# Side-chain swaps in a minibinder against an FHA domain-containing protein

The target is an FHA domain-containing protein from Myxococcota.

Target sequence: MRLGDLGSRNGVYVRISRPEPVFPGDLFLVGHHLLRLENLPPGGREQELDGDSTRLFGTPMQPAWGRLTLIGVGGAEAEVHCLRAPQIVFGRELGDIIFPTDPFVSWQHAQLAMELRGDAMTVLLTDLRSANGTYLRIRGDVILQPGDMFRVGDQIFRVRMH

Starting binder sequence: SDLTLKVKVNRTVEAAPPDGASDGRLHLMAEITMVLRRGDDVVREIRLSDIEAEEPTPVVVVLPASPDYPEPAVVELEALPNPEVRARRR

In silico complex, binder last:
């Protein structure tokens, strides 16, 4: 069965079961935390774009390959994380981006992995066997099998048969 | 199977608390629209009211037989409790 978005305001999300490519503008969920991968050119001076701090005279840092915006409830909050390591781990207490007060985020929950093959950059989102899963917003129609799960707003569905 | 399910949330509306359970919490009701197609045939639209279940709740959609599809099709979903929402609503 194919699943698609009928034009929802907040999107349709599928629970990922394998590493999935993520592109600039894509949205995904770690627990209830909504993150957007931003469009960022490679090798920029991304520390000036960090919403938590501005470092005009700081120590030189490894260039960021990307940015993540954490989208708050109501869309008002926009915390930004610069991505410098080739692997970024999301977790409750362990990882590069942590959510220590969220009981619905697993110890190690999900990972973004950046790979360079020549001039091409690939970013993969992987669920690290989290209890509640990692959800990726669909861009077009996706094929679902029995047992697969998707989310529309706060409602979670599982496919049983078709 | 030549089935396509399109979904969206139409809106979330504020609702009164259930009788005898007034604790000042706001009950948000979502309306989910599902449109089901089989090939180029029959479009069936379903509207689901907010599903506040503590257990998985079946959602069954039957597409009747048609000239191009002589047997009915059955799509079965489960609406699952969302732990985050249930935790906030208690």
């Amino acid at each position: 069965m194919r699943l698609g978005d009928l034009g929802s305001r907040n999107g349709v999300y599928v629970r990922i079961s394998r590493p999935e490519p993520v592109f600039p503008g894509d949205l995904f969920l770690v627990g209830h935390h909504l993150l957007r991968l931003e469009n960022l050119p490679p090798g920029g001076r991304e520390q000036e774009l960090d919403g938590d701090s501005t470092r005009l005279f700081g120590t030189p840092m490894q260039p960021a390959w990307g940015r993540l915006t954490l989208i708050g409830v109501g869309g008002a909050e926009a915390e930004v994380h610069c991505l410098r390591a080739p692997q970024i781990v999301f977790g409750r207490e362990l990882g590069d981006i942590i959510f220590p007060t969220d009981p619905f985020v697993s110890w190690q929950h999900a990972q973004l992995a950046m790979e360079l093959r020549g001039d091409a950059m690939t970013v993969l989102l992987t669920d690290l066997r989290s209890a509640n899963g990692t959800y990726l917003r669909i861009r077009g129609d996706v094929i679902l099998q029995p047992g697969d799960m998707f989310r529309v707003g706060d409602q979670i569905f599982r496919v049983r048969m078709h | 199977s030549d089935l396509t399910l399109k979904v969206k949330v139409n809106r979330t509306v504020e609702a009164a608390p259930p009788d005898g359970a007034s604790d000042g919490r706001l009950h948000l009701m979502a309306e989910i629209t599902m449109v089901l197609r089989r090939g180029d045939d029959v479009v069936r639209e379903i509207r689901l009211s907010d599903i506040e279940a503590e257990e998985p709740t079946p959602v069954v959609v039957v597409l009747p037989a048609s000239p191009d599809y002589p047997e009915p099709a059955v799509v079965e979903l489960e609406a699952l409790p969302n732990p985050e929402v249930r935790a906030r609503r208690r």

None of these binders has been made or assayed; all structures and binding effects are computed.

## 1. L3V, L48A, R88M

The predicted outcome of L3V, L48A and R88M is a large loss of binding, so the starting design remains the parent, the best design so far. Binder V3 keeps its backbone hydrogen bond with target R2 but loses target H162, and A48 on strand 3 no longer reaches target F157. Position 88 has no steady contact either way. Thinner hydrophobic packing may contribute, though no swap is isolated.

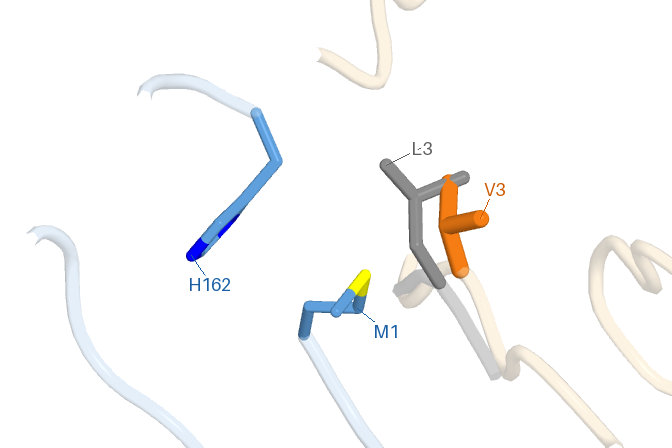
L3V near target M1 and H162, with the old side chain gray, the new one orange and target residues blue. Only one of the repeated predictions is pictured each time, with dashes for its possible hydrogen bonds; the discussion ignores those that don't recur across predictions.

## 2. L5A, M34I, A79L

Placed in the parent, L5A, M34I and A79L shift predicted binding sharply downward and are dropped. On binder strand 1, A5 retains target M1 and the backbone bonds with target R2 and G4. L79 still touches target F157, but I34 on strand 2 loses it, perhaps because branched isoleucine lacks methionine's flexible reach. The swaps' shares cannot be separated.

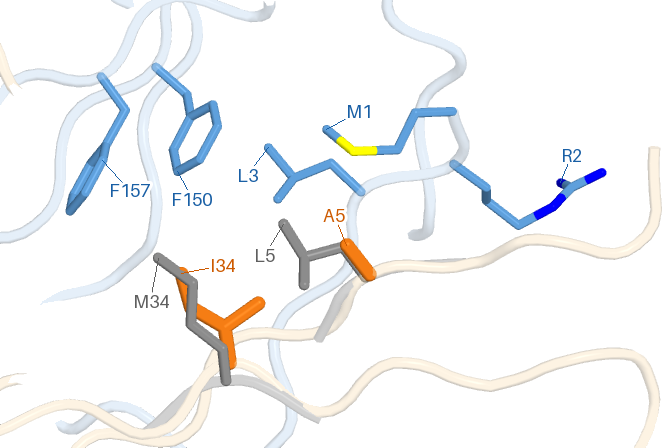
L5A and M34I with target M1, R2, L3, F150 and F157.

## 3. T4A

For T4A, the bottom line is essentially unaffected predicted binding, and the parent stays. Alanine lies against target R2 as threonine does, suggesting that the hydroxyl adds little at this strand 1 position.

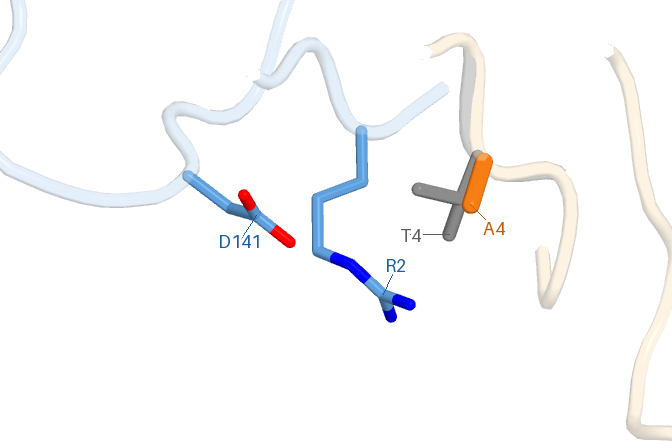
T4A with target R2 and D141.

## 4. K8W

The K8W mutant is predicted to bind much worse and is discarded. Binder K8 on strand 1 runs along target L6, G7 and S8, whereas tryptophan touches only L6. A rigid, bulky ring probably follows this target loop less well than a flexible chain.

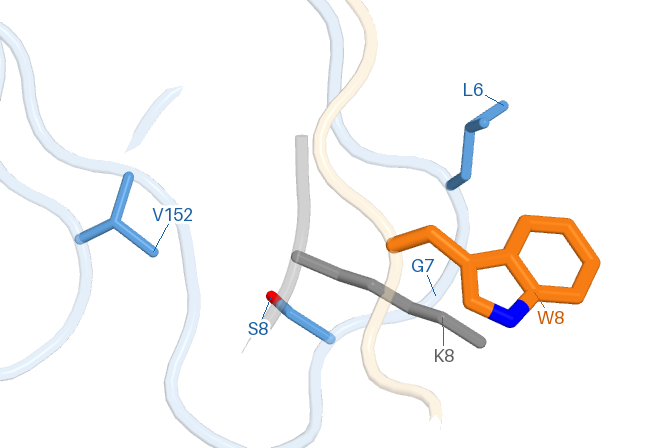
K8W with target L6, G7, S8 and V152.

## 5. E84R

The computed effect of E84R is an improvement, and this mutant becomes the parent. On helix 1, arginine keeps glutamate's contacts with target H32 and F104 but gives up a hydrogen bond to the H32 backbone. A salt bridge with target R151 also becomes a pairing of like charges. These contacts do not explain the gain.

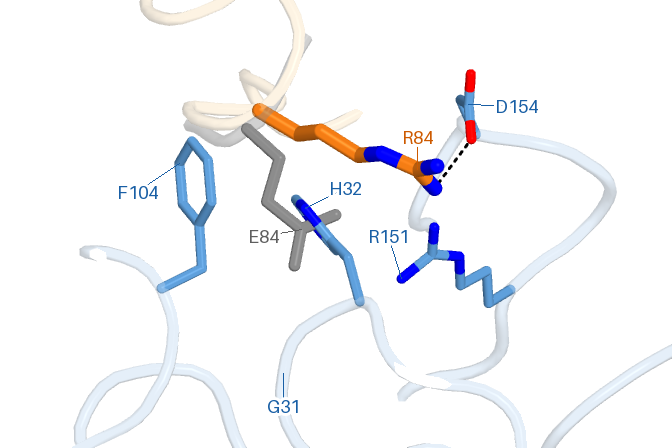
E84R with target G31, H32, F104, R151 and D154.

## 6. V9L

Introduced into the parent, V9L leaves predicted binding about where it was and is not adopted. Binder V9 on strand 1 rests against target V152, while leucine only grazes target S8, N10, V152 and G153. Close packing here appears dispensable.

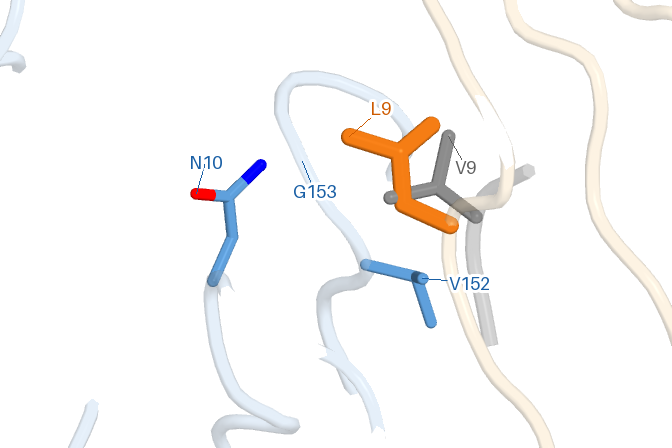
V9L with target N10, V152 and G153.

## 7. I51L, V75T, L77Y

The net result of I51L, V75T and L77Y is far poorer predicted binding, and the parent stands. Binder loop residue L51 still meets target Q155, but the pose shifts and strand 5 loses hydrophobic contacts: T75 leaves target M1, and Y77 leaves target F150, F157 and V159. Tyrosine may be too large and polar for leucine's site, although the added hydroxyl at 75 could also matter.

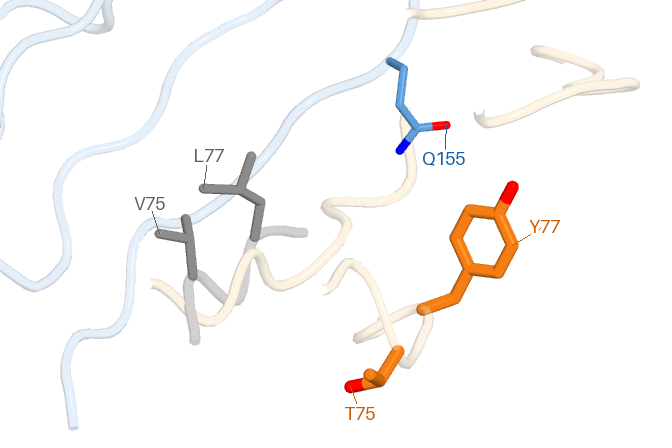
L77Y and V75T with target Q155, the old binder superimposed on the new pose.

## 8. K6N, V74K, P83I

The K6N, V74K, P83I mutant is expected to bind worse and is set aside. Neutral N6 on binder strand 1 loses the salt bridge with target D141 and the contact with target G4, while K74 only brushes target M161, which valine lies against. On helix 1, I83 keeps target F104 and adds H32, R151 and a backbone bond with D154. The losses plausibly outweigh these additions.

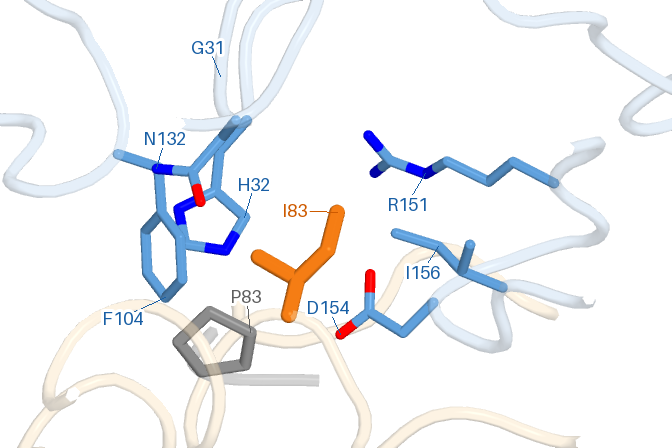
P83I with target G31, H32, F104, N132, R151, D154 and I156.

## 9. K8V, L77Y, R84M

The predicted consequence of K8V, L77Y and R84M is a large loss, leaving the parent unchanged. The mutant cannot be placed reliably on the target, so its contacts are unknown. The swaps replace binder residues that touch the target's L6–S8 loop, its F150/F157/V159 patch, and its H32 and F104, respectively. L77Y recurs from mutant 7, making it a suspect without isolating it.

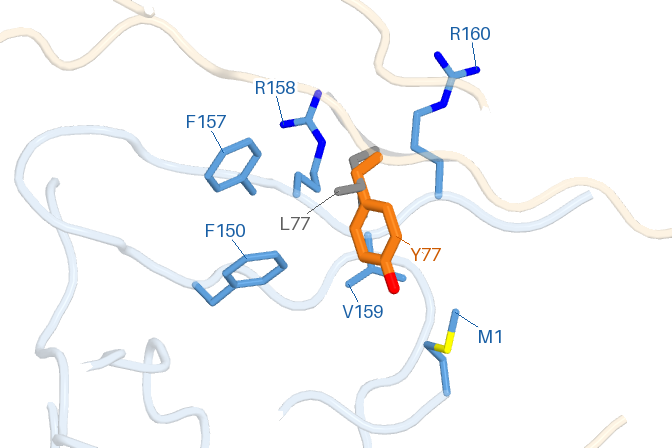
L77Y with target M1, F150, F157, R158, V159 and R160.

## 10. L5E, K8L, A79P

Added to the parent, L5E, K8L and A79P strongly weaken modelled binding and are not kept. The pose moves and binder strand 1 loosens: E5 loses its backbone bonds with target R2 and G4, and L8 leaves the target's L6–S8 loop. P79 still contacts target F157. A charge beside hydrophobic target M1 may be costly, as may proline within a strand.

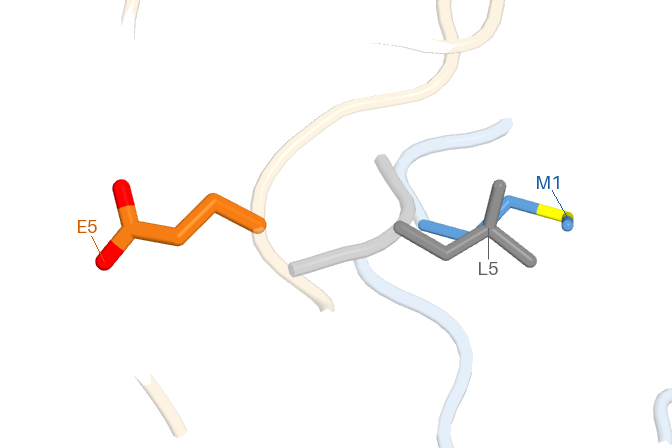
L5E with target M1, the old binder overlaid on the new pose.

## 11. E78K

E78K comes down to poorer predicted binding, and the parent is retained. On binder strand 5, lysine preserves the backbone bond with target R158 but loses the salt bridge to it and the contact with target R160. A positive charge likely suits these two arginines poorly.

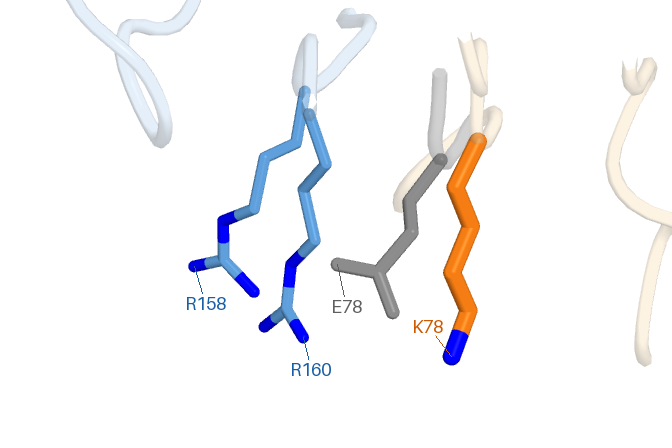
E78K with target R158 and R160.

## 12. I32Y, S49R, R84K

The I32Y, S49R, R84K mutant probably binds worse, by prediction, and is not carried forward. On binder strand 2, Y32 gains target V152 and a hydrogen bond to the target Q155 backbone but loses target F157. R49 gives up serine's faint contact with Q155, and K84 leaves target H32 and F104. Lost packing against aromatic rings may outweigh the new bond.

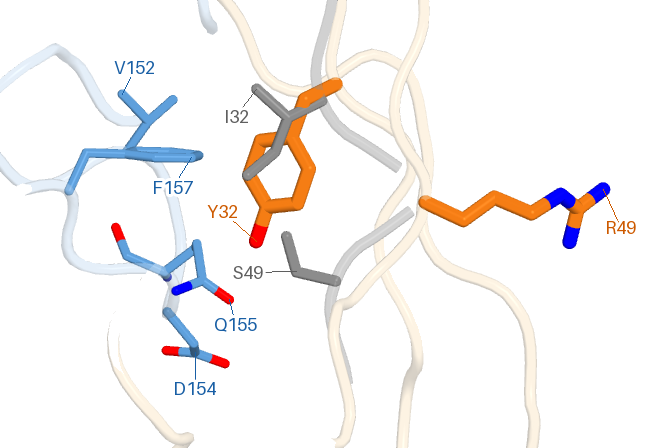
I32Y and S49R with target V152, D154, Q155 and F157.

## 13. V9T, E78R, R84K

The computed outcome of V9T, E78R and R84K is a loss, so the parent holds. The pose shifts, though binder T9 still touches target V152. R78 keeps only its backbone bond with target R158, echoing E78K and supporting a preference for an acid there. K84 loses target H32 and merely skims F104, which may add to the cost.

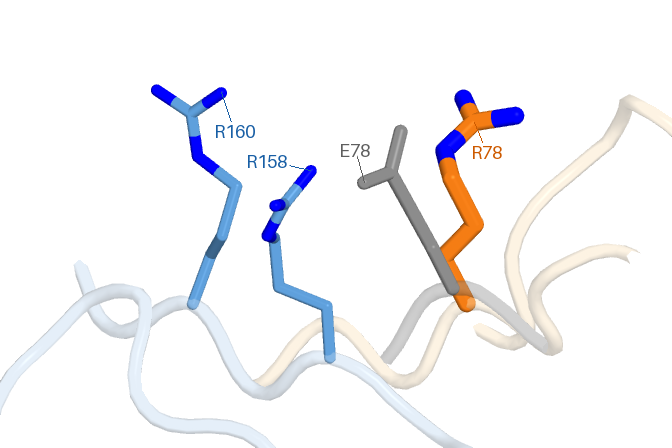
E78R with target R158 and R160.

## 14. V9L, E76Y, R84E

Together in the parent, V9L, E76Y and R84E shift predicted binding favorably, and all are carried forward. On binder strand 5, Y76 keeps the backbone bonds with target R160 and M161 and now lies against both residues rather than R160 alone. The restored E84 touches target G31, H32 and F104 and regains the H32 backbone bond, although it sits near acidic target D102. L9 again makes only glancing contacts. Since V9L alone is neutral and arginine beats glutamate in mutant 5, the tyrosine ring is the likeliest contributor, but it is never tried alone.

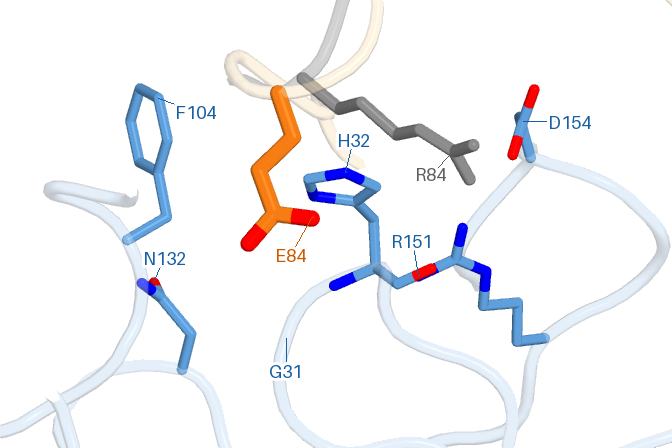
R84E with target G31, H32, F104, N132, R151 and D154.

## 15. K6Y

The bottom line on K6Y is poorer predicted binding, and the parent stays. Binder Y6 keeps target G4 and L6 and hydrogen-bonds to target D141, but the salt bridge is gone. As with K6N, the missing positive charge probably matters.

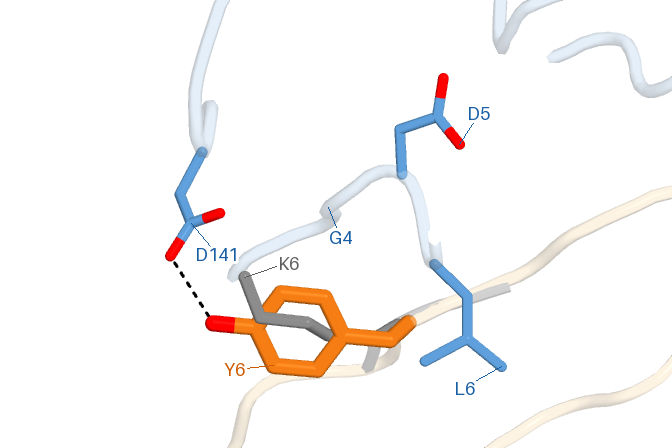
K6Y with target G4, D5, L6 and D141.

## The best design and the target's preferences

Mutant 14 is the best design overall, with a confidently modelled interface and far better predicted binding than the start. Because position 84 reverts, it differs only by V9L and E76Y.

Final binder sequence: SDLTLKVKLNRTVEAAPPDGASDGRLHLMAEITMVLRRGDDVVREIRLSDIEAEEPTPVVVVLPASPDYPEPAVVYLEALPNPEVRARRR

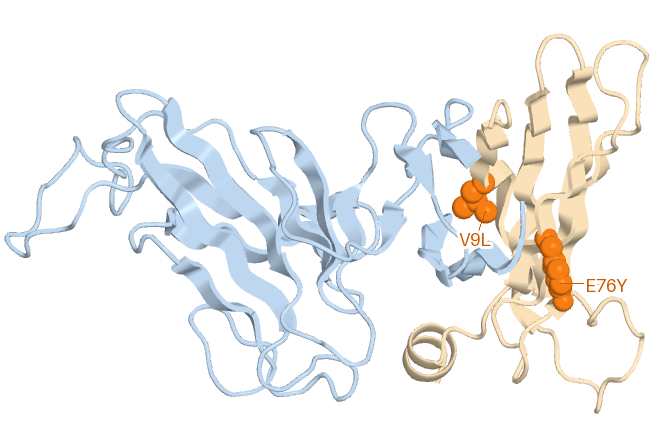
The final complex, with the target pale blue, the binder pale orange and side chains that differ from the start as orange spheres.

The predictions favor a binder that pairs backbones along two stretches: binder residues 3–7 with target R2–L6, and binder residues 76–80 with target Q155–M161. Between them, they favor the existing hydrophobic side chains, with binder L5 and V75 against target M1, L77 against target F150, F157 and V159, and I32, M34 and A79 around target F157. This evidence comes from combined swaps.

Single swaps give firmer support to a positive binder K6 facing target D141, an acidic E78 facing target R158 and R160, and flexible K8 along the target's L6–S8 loop. Tyrosine appears to suit binder position 76. Binder position 84 accommodates glutamate or arginine, both of which reach target H32 and F104, while position 4 tolerates alanine and position 9 leucine.

The predictions argue against neutralizing binder position 6, placing tryptophan at 8 or making 78 positive, and less certainly against glutamate at 5, tyrosine at 77 and lysine at 84.